# Mutating a minibinder against Immunity protein 22

The target was Immunity protein 22.

Target sequence: MSTYNVTTKIHVWLGKTAQSREEFARYFDGSPAGHDQGHGASQFDHDLQLAWYDDDLIGVYYNEEDDSLATAIDEIPTSPRSIGQIQARCQEVGLTAANAMFYYEYAGLVVPDPARRYNDLTYLGCFDNA

Starting binder sequence: NPSREEVRGLLIAIYQFLTKEMRHAGVDDEKHEQLLELVNRFIQDGTLTGREIVEQIRRFLKTAMPEKEAEEIIEKLLEEFGPRLREINR

A model of the two together, with the target as the first chain:
Amino acid sequence: MSTYNVTTKIHVWLGKTAQSREEFARYFDGSPAGHDQGHGASQFDHDLQLAWYDDDLIGVYYNEEDDSLATAIDEIPTSPRSIGQIQARCQEVGLTAANAMFYYEYAGLVVPDPARRYNDLTYLGCFDNA
Amino acid sequence: NPSREEVRGLLIAIYQFLTKEMRHAGVDDEKHEQLLELVNRFIQDGTLTGREIVEQIRRFLKTAMPEKEAEEIIEKLLEEFGPRLREINR
Repeated sequence: MSTYNVTTKIHVWLGKTAQSREEFARYFDGSPAGHDQGHGASQFDHDLQLAWYDDDLIGVYYNEEDDSLATAIDEIPTSPRSIGQIQARCQEVGLTAANAMFYYEYAGLVVPDPARRYNDLTYLGCFDNA
Repeated sequence: NPSREEVRGLLIAIYQFLTKEMRHAGVDDEKHEQLLELVNRFIQDGTLTGREIVEQIRRFLKTAMPEKEAEEIIEKLLEEFGPRLREINR
């Protein structure tokens, strides 16, 4: 009866953004002064309609000098099978380059409007961690 | 002593580190499943020391790869996470 698990699922966003590193990072900033009327909530939280979040399950990657898709995908902490599925999904949506990525390892997440851009990136879907 | 939330966060970071190292070492998906199960047990147990956690990870890695590779990964793990691991249930 545990309220904590390392999730078996990982949600992935990937793509190219023209934002600077600072602009890209601001999306995840939960500072009370910076974002919304809600105390301590980031734009990430609001876009995903999260009542609470576990920032230990969120990872963020940005490379200002390199838009190699392979490098961005290799940053995702998931199994070889899921890497293959992510690669296939990139081909399906025509994504050939990426300077940024973020993931959220939460099986309970339902991404609202999966076709919209989130922080300029494409939502690829939910994959098995292992 | 770190809080339960701080320990959980550390264990999640260790899981993320290990899954990438194991993927780069060519370890198959069955072992990746076993890693996830092992880390979930660490989170749920709550009573293990950092030393006990490291020893269980070491034993697990030796089932997944040659001993030399396992020890190299353990060395990297201790370099990155050692100070925080030493705080667990000490």

All structures and effects on binding described here were predicted by computation, not measured.

## Leu36 to Tyr

My read on changing the binder's Leu36 to Tyr was a large loss in predicted affinity. On helix 2, leucine had nestled against target Val6, Thr8 and Ala130. Tyrosine added a hydrogen bond to the Val6 backbone but lost Thr8, suggesting that a large, polar-tipped ring fitted this patch poorly. The starting design remained the current lead.

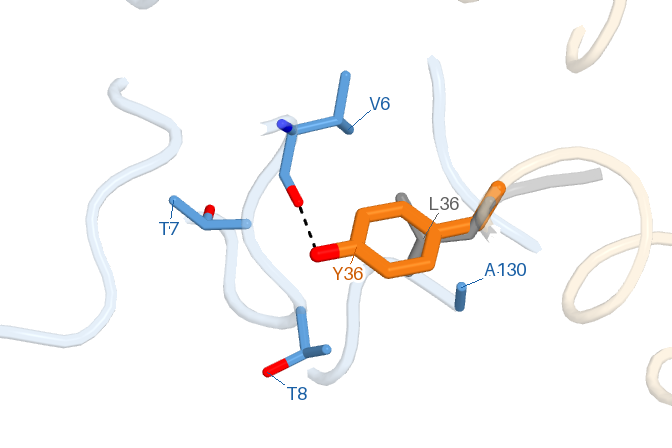
Binder Leu36 to Tyr, with the old side chain gray, the new one orange, and target Val6, Thr7, Thr8 and Ala130 blue. Each close-up shows one of several predicted models, with close polar atoms joined by dashes; only those that persist from model to model count as bonds in the text.

## Gln16 to Arg and Leu36 to Phe

The thing to know about Gln16 to Arg with Leu36 to Phe was that predicted binding hardly changed. On helix 1, Arg16 turned a hydrogen bond with target Glu105 into a salt bridge and reached target Tyr103 and the backbone of Asp56 and Leu57. Phe36 added target Thr7, while binder Ile12 lost Leu57. The new contacts brought no net benefit, and the pair was set aside.

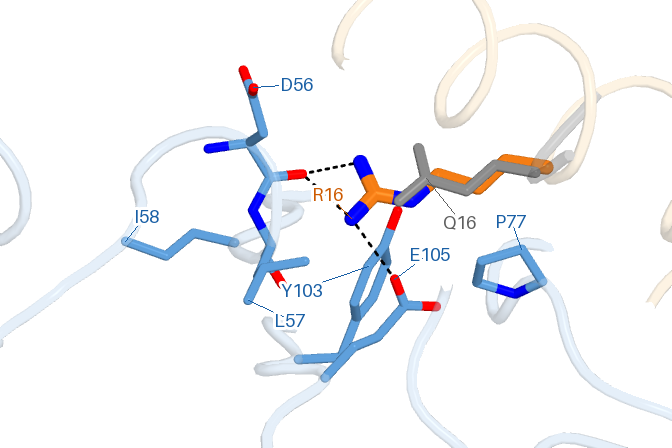
Gln16 to Arg, with target Asp56, Leu57, Pro77, Tyr103 and Glu105.

## Ile12 to Leu and Lys20 to Arg

With Ile12 to Leu and Lys20 to Arg, both on helix 1, the modelled grip loosened sharply. Leu12 traded target Asp56 for Val6, and Arg20 stayed against target Pro77 but lacked lysine's salt bridge to Glu75. Both swaps were chemically conservative, yet either could have been responsible.

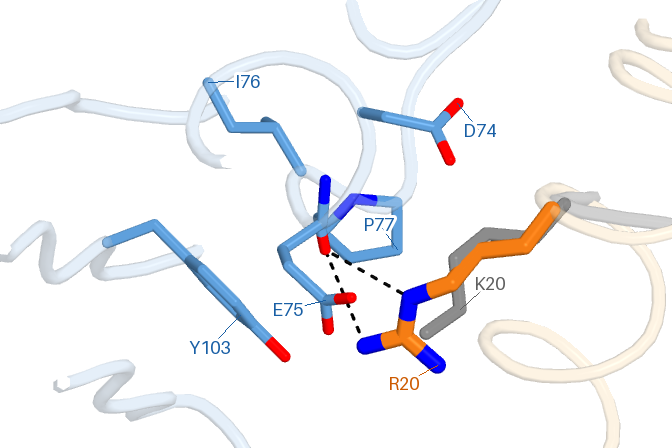
Lys20 to Arg, with target Asp74, Glu75 and Pro77.

## Gly9 to Asn

As long as Gly9 to Asn was included, the binder was expected to underperform the current lead. This helix 1 glycine had only grazed target Asp56, and asparagine found no stable partner. Binder Tyr15 also lost its contact with target Val6, so the added side chain may have shifted how the helix sat.

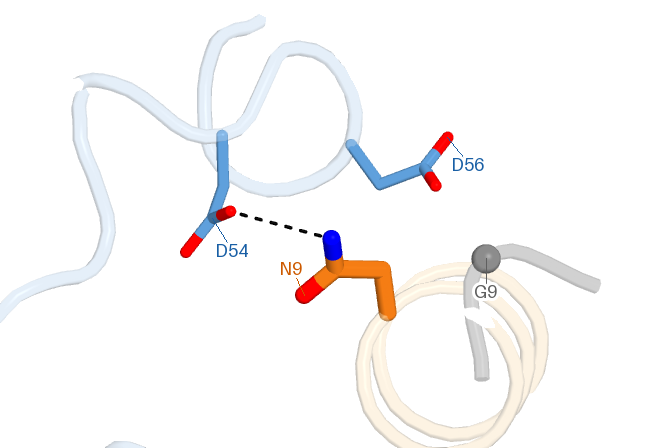
Gly9 to Asn, with target Asp54 and Asp56.

## Glu5 to Phe and Asn40 to Glu

Computationally, the binder carrying Glu5 to Phe and Asn40 to Glu bound far less favorably than the current lead, and could not be placed reliably. Glu5, on helix 1, had been peripheral, whereas Asn40, on helix 2, had lain against target Asn5 and Val6 and hydrogen-bonded to the Val6 backbone. Losing that amide was a plausible cause, though it was not tested alone.

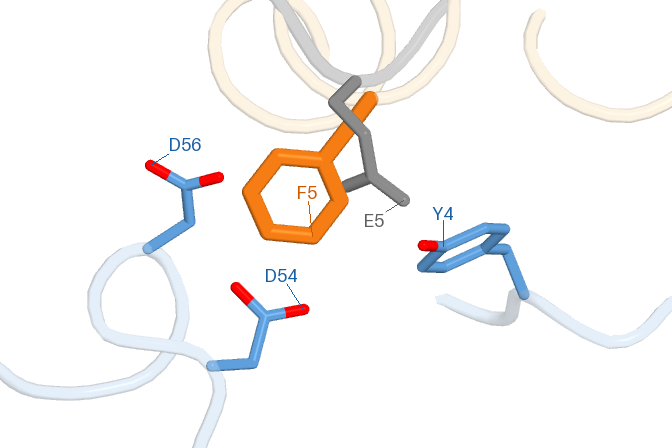
Glu5 to Phe laid onto the earlier design's pose, with target Tyr4, Asp54 and Asp56.

## Thr19 to Ser and Glu33 to Leu

In the presence of Thr19 to Ser and Glu33 to Leu, predicted binding appeared greatly diminished. Thr19, on helix 1, had rested on target Pro77, and Glu33, on helix 2, on target Ala130. The variant's position was too uncertain for contacts to explain the loss.

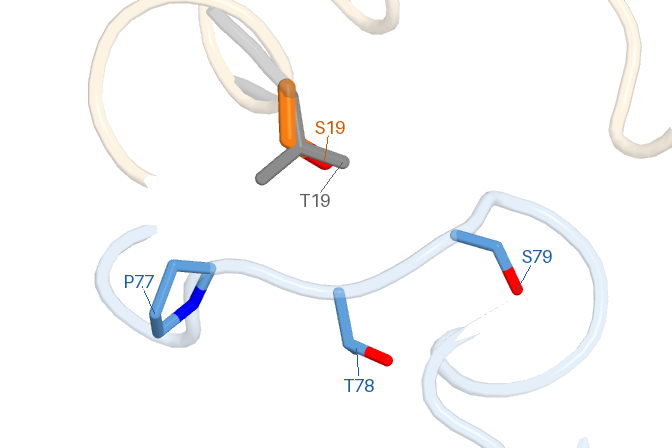
Thr19 to Ser laid onto the earlier design's pose, with target Pro77, Thr78 and Ser79.

## Gln16 to Arg

I read Gln16 to Arg alone as a probable gain in computed affinity. Arginine kept glutamine's contact with target Pro77, added Tyr103, formed the Glu105 salt bridge and hydrogen-bonded to the backbone of Asp56 and Leu57. Its length and positive charge seemed to suit a site offering both an acid and backbone oxygens. By comparison, Phe36 had apparently cancelled this benefit earlier. This variant became the current lead.

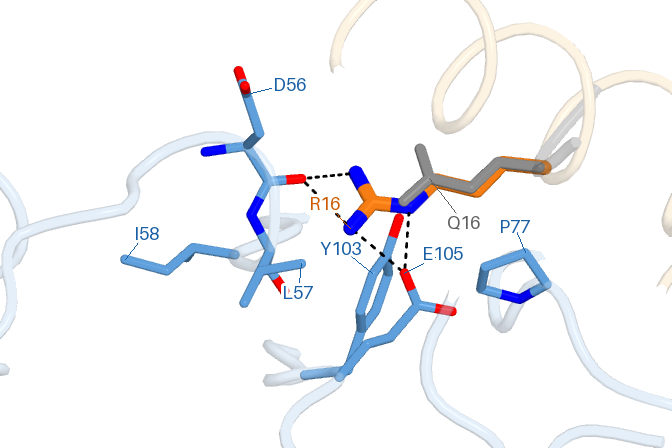
Gln16 to Arg, with target Asp56, Leu57, Ile58, Pro77, Tyr103 and Glu105.

## Arg8 to Leu and Asp29 to Pro

The main point about Arg8 to Leu with Asp29 to Pro was that the pair greatly weakened the predicted interaction. Leu8, on helix 1, kept target Tyr4 but lost the salt bridge to Asp54. Pro29, on helix 2, gave up target Pro80 and Arg81, including a backbone hydrogen bond. Binder Lys20 and Ile43 lost packing too, and neither mutation could be singled out.

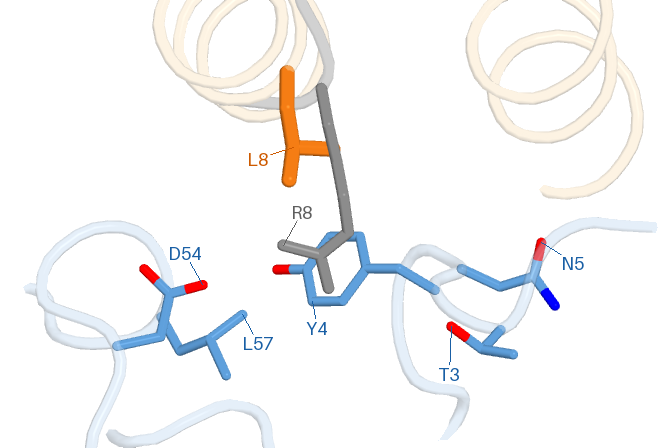
Arg8 to Leu, with target Tyr4, Asp54 and Leu57.

## Lys20 to Arg

The modelled grip of the Lys20 to Arg variant neither tightened nor loosened. This time arginine kept the salt bridge to target Glu75 and also engaged the side chain and backbone of Asp74, while binder Asp29 slipped off target Pro80. Either positive residue seemed adequate beside these acids, and lysine stayed.

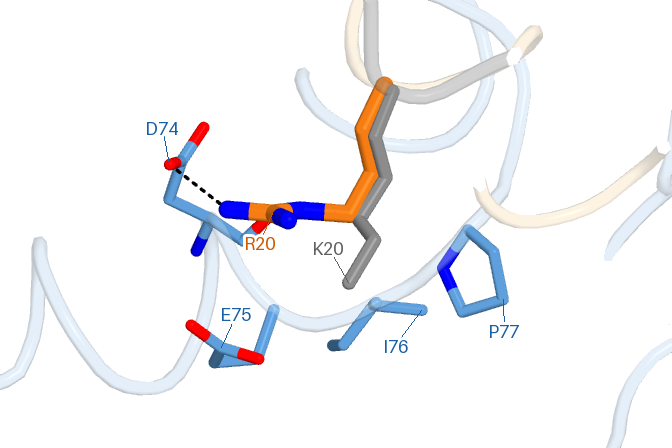
Lys20 to Arg, with target Asp74, Glu75, Ile76 and Pro77.

## Lys20 to Gly and Ile43 to Thr

With Lys20 to Gly and Ile43 to Thr included, the binder was predicted to fall far behind the current lead, and no trustworthy arrangement emerged. Glycine removed the charge facing target Glu75 and generally destabilizes helices. Threonine shrank the hydrophobic helix 2 side chain that had met target Tyr4. Either change might have mattered.

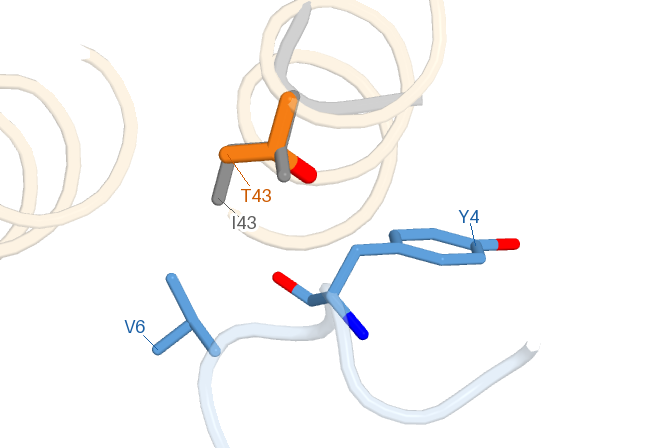
Ile43 to Thr laid onto the earlier design's pose, with target Tyr4 and Val6.

## Arg8 to Gln and His24 to Arg

In the computation, the binder carrying Arg8 to Gln and His24 to Arg bound comparably to the current lead. Gln8 lost the salt bridge to target Asp54 and only brushed Tyr4. On helix 1, Arg24 replaced histidine's hydrogen bond to target Asp74 with salt bridges to Asp74 and Glu75. A gain may have offset a loss; neither mutation was kept.

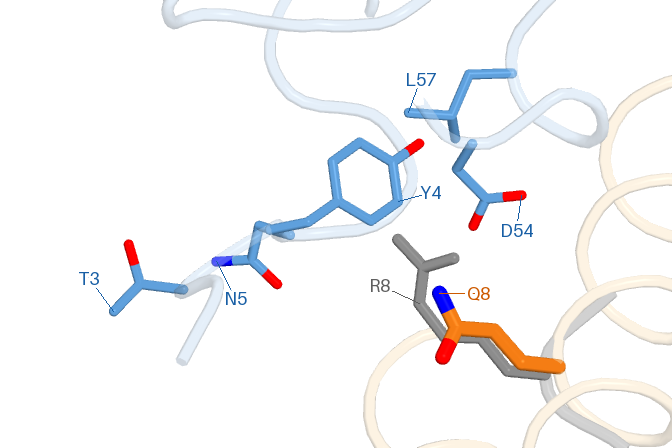
Arg8 to Gln, with target Tyr4, Asp54 and Leu57.

## Gln44 to Glu

With Gln44 to Glu present, predicted binding appeared unaffected. Glutamine had skimmed target Tyr4 in the current lead, and glutamate just reached target Asn5. This helix 2 position was probably too peripheral for the charge to matter, and glutamine remained.

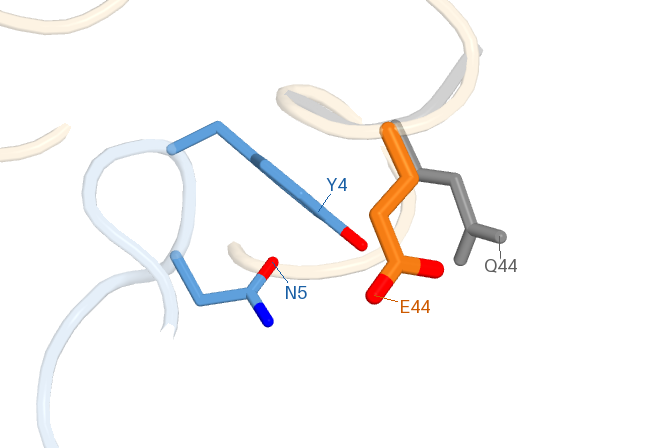
Gln44 to Glu, with target Tyr4 and Asn5.

## His24 to Ser and Leu36 to Tyr

My reading of His24 to Ser with Leu36 to Tyr was a steep drop in predicted affinity, with no dependable placement. Serine was probably too short to reproduce histidine's contacts with target Asp74, and Tyr36, replacing the leucine against target Val6 and Ala130, had already been costly alone.

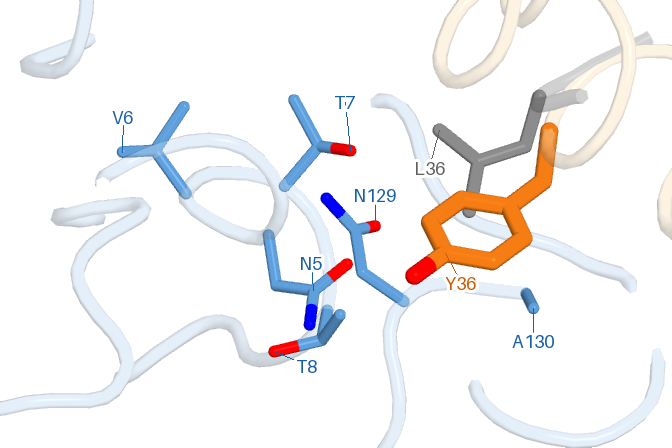
Leu36 to Tyr, with target Val6, Thr8, Asn129 and Ala130.

## Arg8 to Ile

What mattered about Arg8 to Ile was that it weakened the modelled interaction. Arginine had leaned on target Tyr4 and paired with Asp54, whereas isoleucine held no lasting contact. This single mutation suggested that arginine's reach, charge or both were useful.

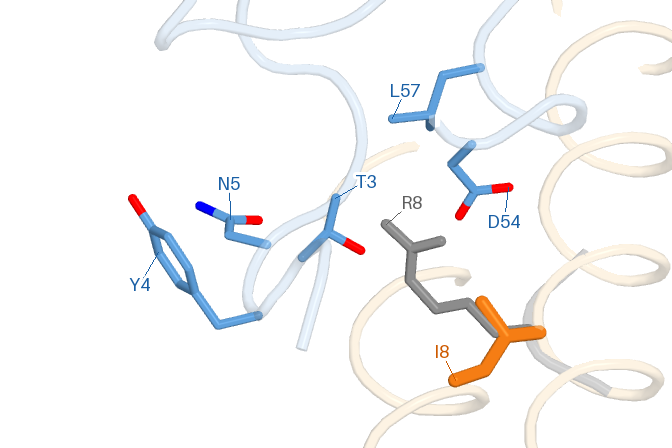
Arg8 to Ile, with target Tyr4, Asp54 and Leu57.

## Arg23 to Phe

The predicted grip of the Arg23 to Phe variant loosened drastically, leaving its position unresolved. From helix 1, arginine had hydrogen-bonded to the target backbone at Asp74, Ile76 and Thr78, formed a salt bridge with Asp74, and lain against Pro80 and Ile83. A phenyl ring could supply none of those polar interactions.

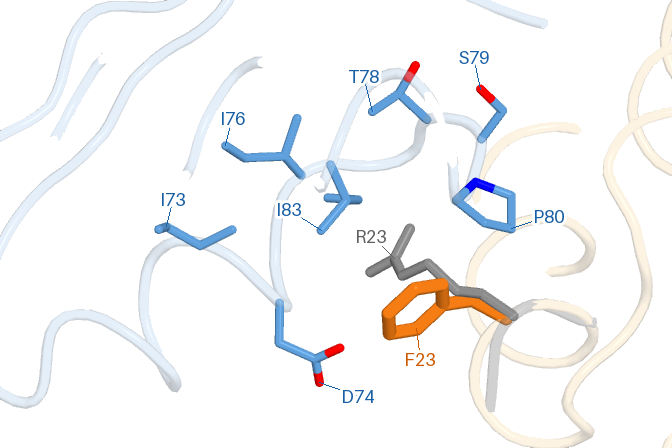
Arg23 to Phe laid onto the earlier design's pose, with target Asp74, Ile76, Thr78, Pro80 and Ile83.

## Arg8 to Ser and Val27 to Ser

As long as it carried Arg8 to Ser and Val27 to Ser, the binder was expected to trail the current lead. Ser8 touched target Tyr4 but lost the Asp54 salt bridge, the likelier cause, since binder loop position 27 only grazed target Pro80 before and after. However, binder Asp29 also lost contact with that proline.

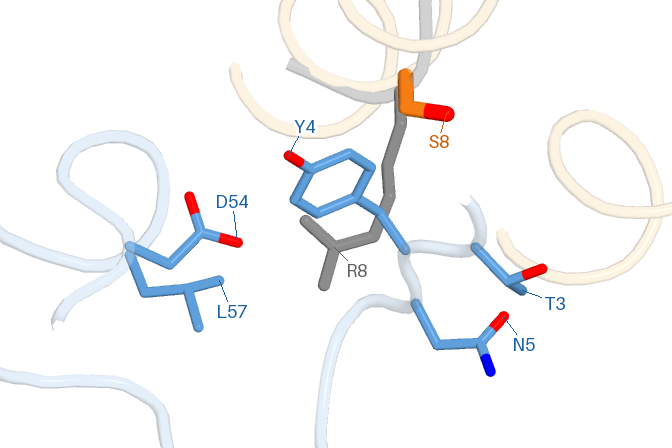
Arg8 to Ser, with target Tyr4, Asp54 and Leu57.

## Tyr15 to His and Thr19 to Ala

Computationally, the binder carrying Tyr15 to His and Thr19 to Ala bound more favorably than the current lead, and replaced it. His15 stayed against target Val6 but lost tyrosine's hydrogen bond to the Asn129 backbone, and Ala19 kept little of the contact with target Pro77. The gains lay elsewhere: binder Arg16 reached the target's Ile58 backbone, and binder Leu36 regained target Thr8. Together, the smaller helix 1 side chains may have let the binder settle more snugly.

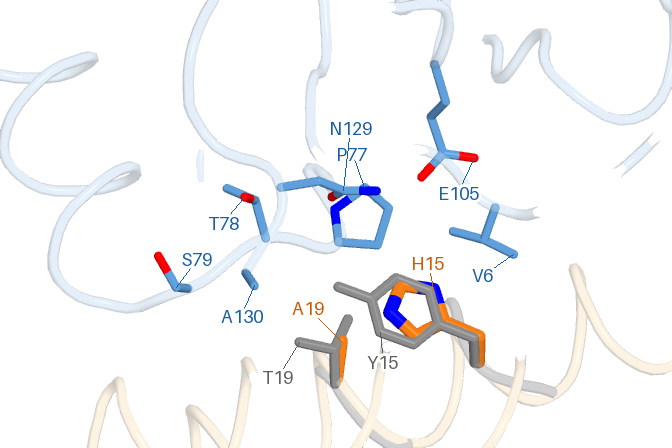
Tyr15 to His and Thr19 to Ala, with target Val6, Pro77 and Asn129.

## Arg23 to Gln

In the presence of Arg23 to Gln, modelled binding appeared severely diminished. Glutamine retained only the contact with target Ile83, losing the Asp74 salt bridge and the backbone hydrogen bonds. Polarity alone seemed no substitute for arginine's long, charged side chain.

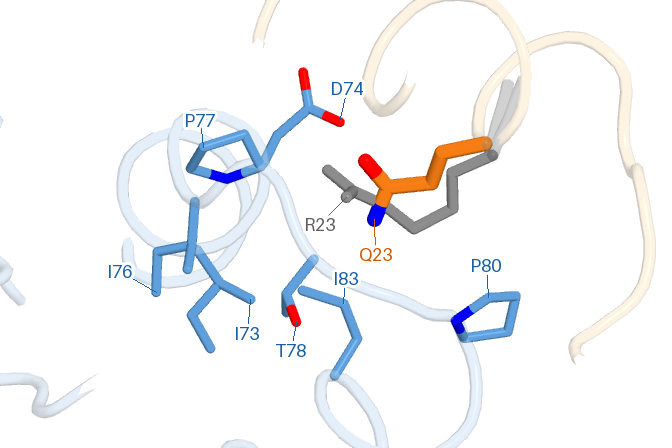
Arg23 to Gln, with target Asp74, Ile76, Thr78, Pro80 and Ile83.

## Glu5 to Arg and Arg16 to Lys

My read on Glu5 to Arg with Arg16 to Lys was probably no real difference in predicted affinity. Arg5 formed salt bridges with target Asp54, Asp55 and Asp56, a patch glutamate had scarcely touched. Lys16 kept target Pro77 and Tyr103 but lost the Glu105 salt bridge and the Leu57 backbone hydrogen bond. The effects may have cancelled, and the current lead stood.

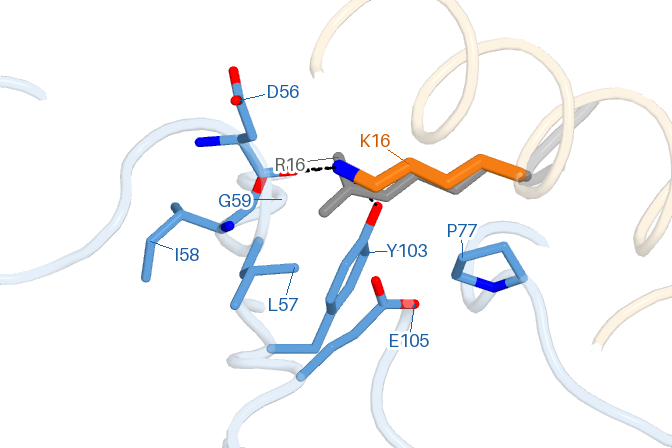
Arg16 to Lys, with target Asp56, Leu57, Ile58, Pro77, Tyr103 and Glu105.

## The final design and what this target wants

The best design carried Tyr15 to His, Gln16 to Arg and Thr19 to Ala. It was predicted to bind far better than the start, with a confidently modelled interface.

Final binder sequence: NPSREEVRGLLIAIHRFLAKEMRHAGVDDEKHEQLLELVNRFIQDGTLTGREIVEQIRRFLKTAMPEKEAEEIIEKLLEEFGPRLREINR

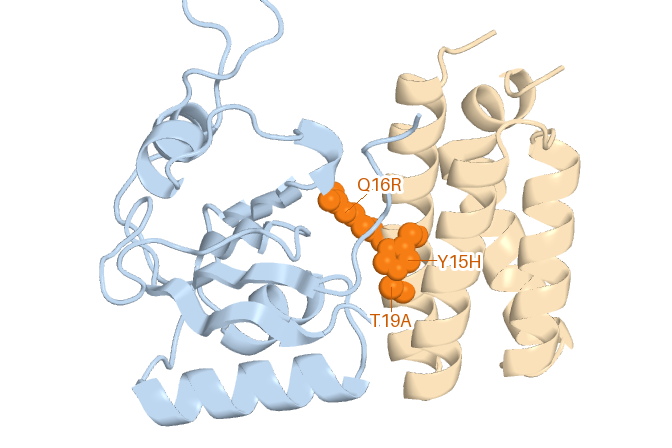
The final complex, with the target pale blue, the binder pale orange and side chains that differ from the start as orange spheres.

The predictions favored long, positive side chains on helix 1 that met both the target's acids and its backbone. Binder Arg23 at target Asp74 and binder Arg16 at target Glu105 had the clearest support. Binder position 20 accepted lysine or, alongside Arg16, arginine opposite target Glu75, while binder His24 hydrogen-bonded to target Asp74. Smaller residues at binder positions 15 and 19 were favored as a pair.

On helix 2, the predictions preferred the aliphatic Leu36 against target Val6, Thr8 and Ala130. Binder Asp29 and Asn40 supplied hydrogen bonds to the target backbone, and binder His32 and Glu33 added packing, though none of these was tested alone.

The predictions argued against replacing binder Arg23, or placing an aromatic ring at position 36, asparagine at 9 or isoleucine at 8. Extra salt bridges did not by themselves ensure better predicted binding.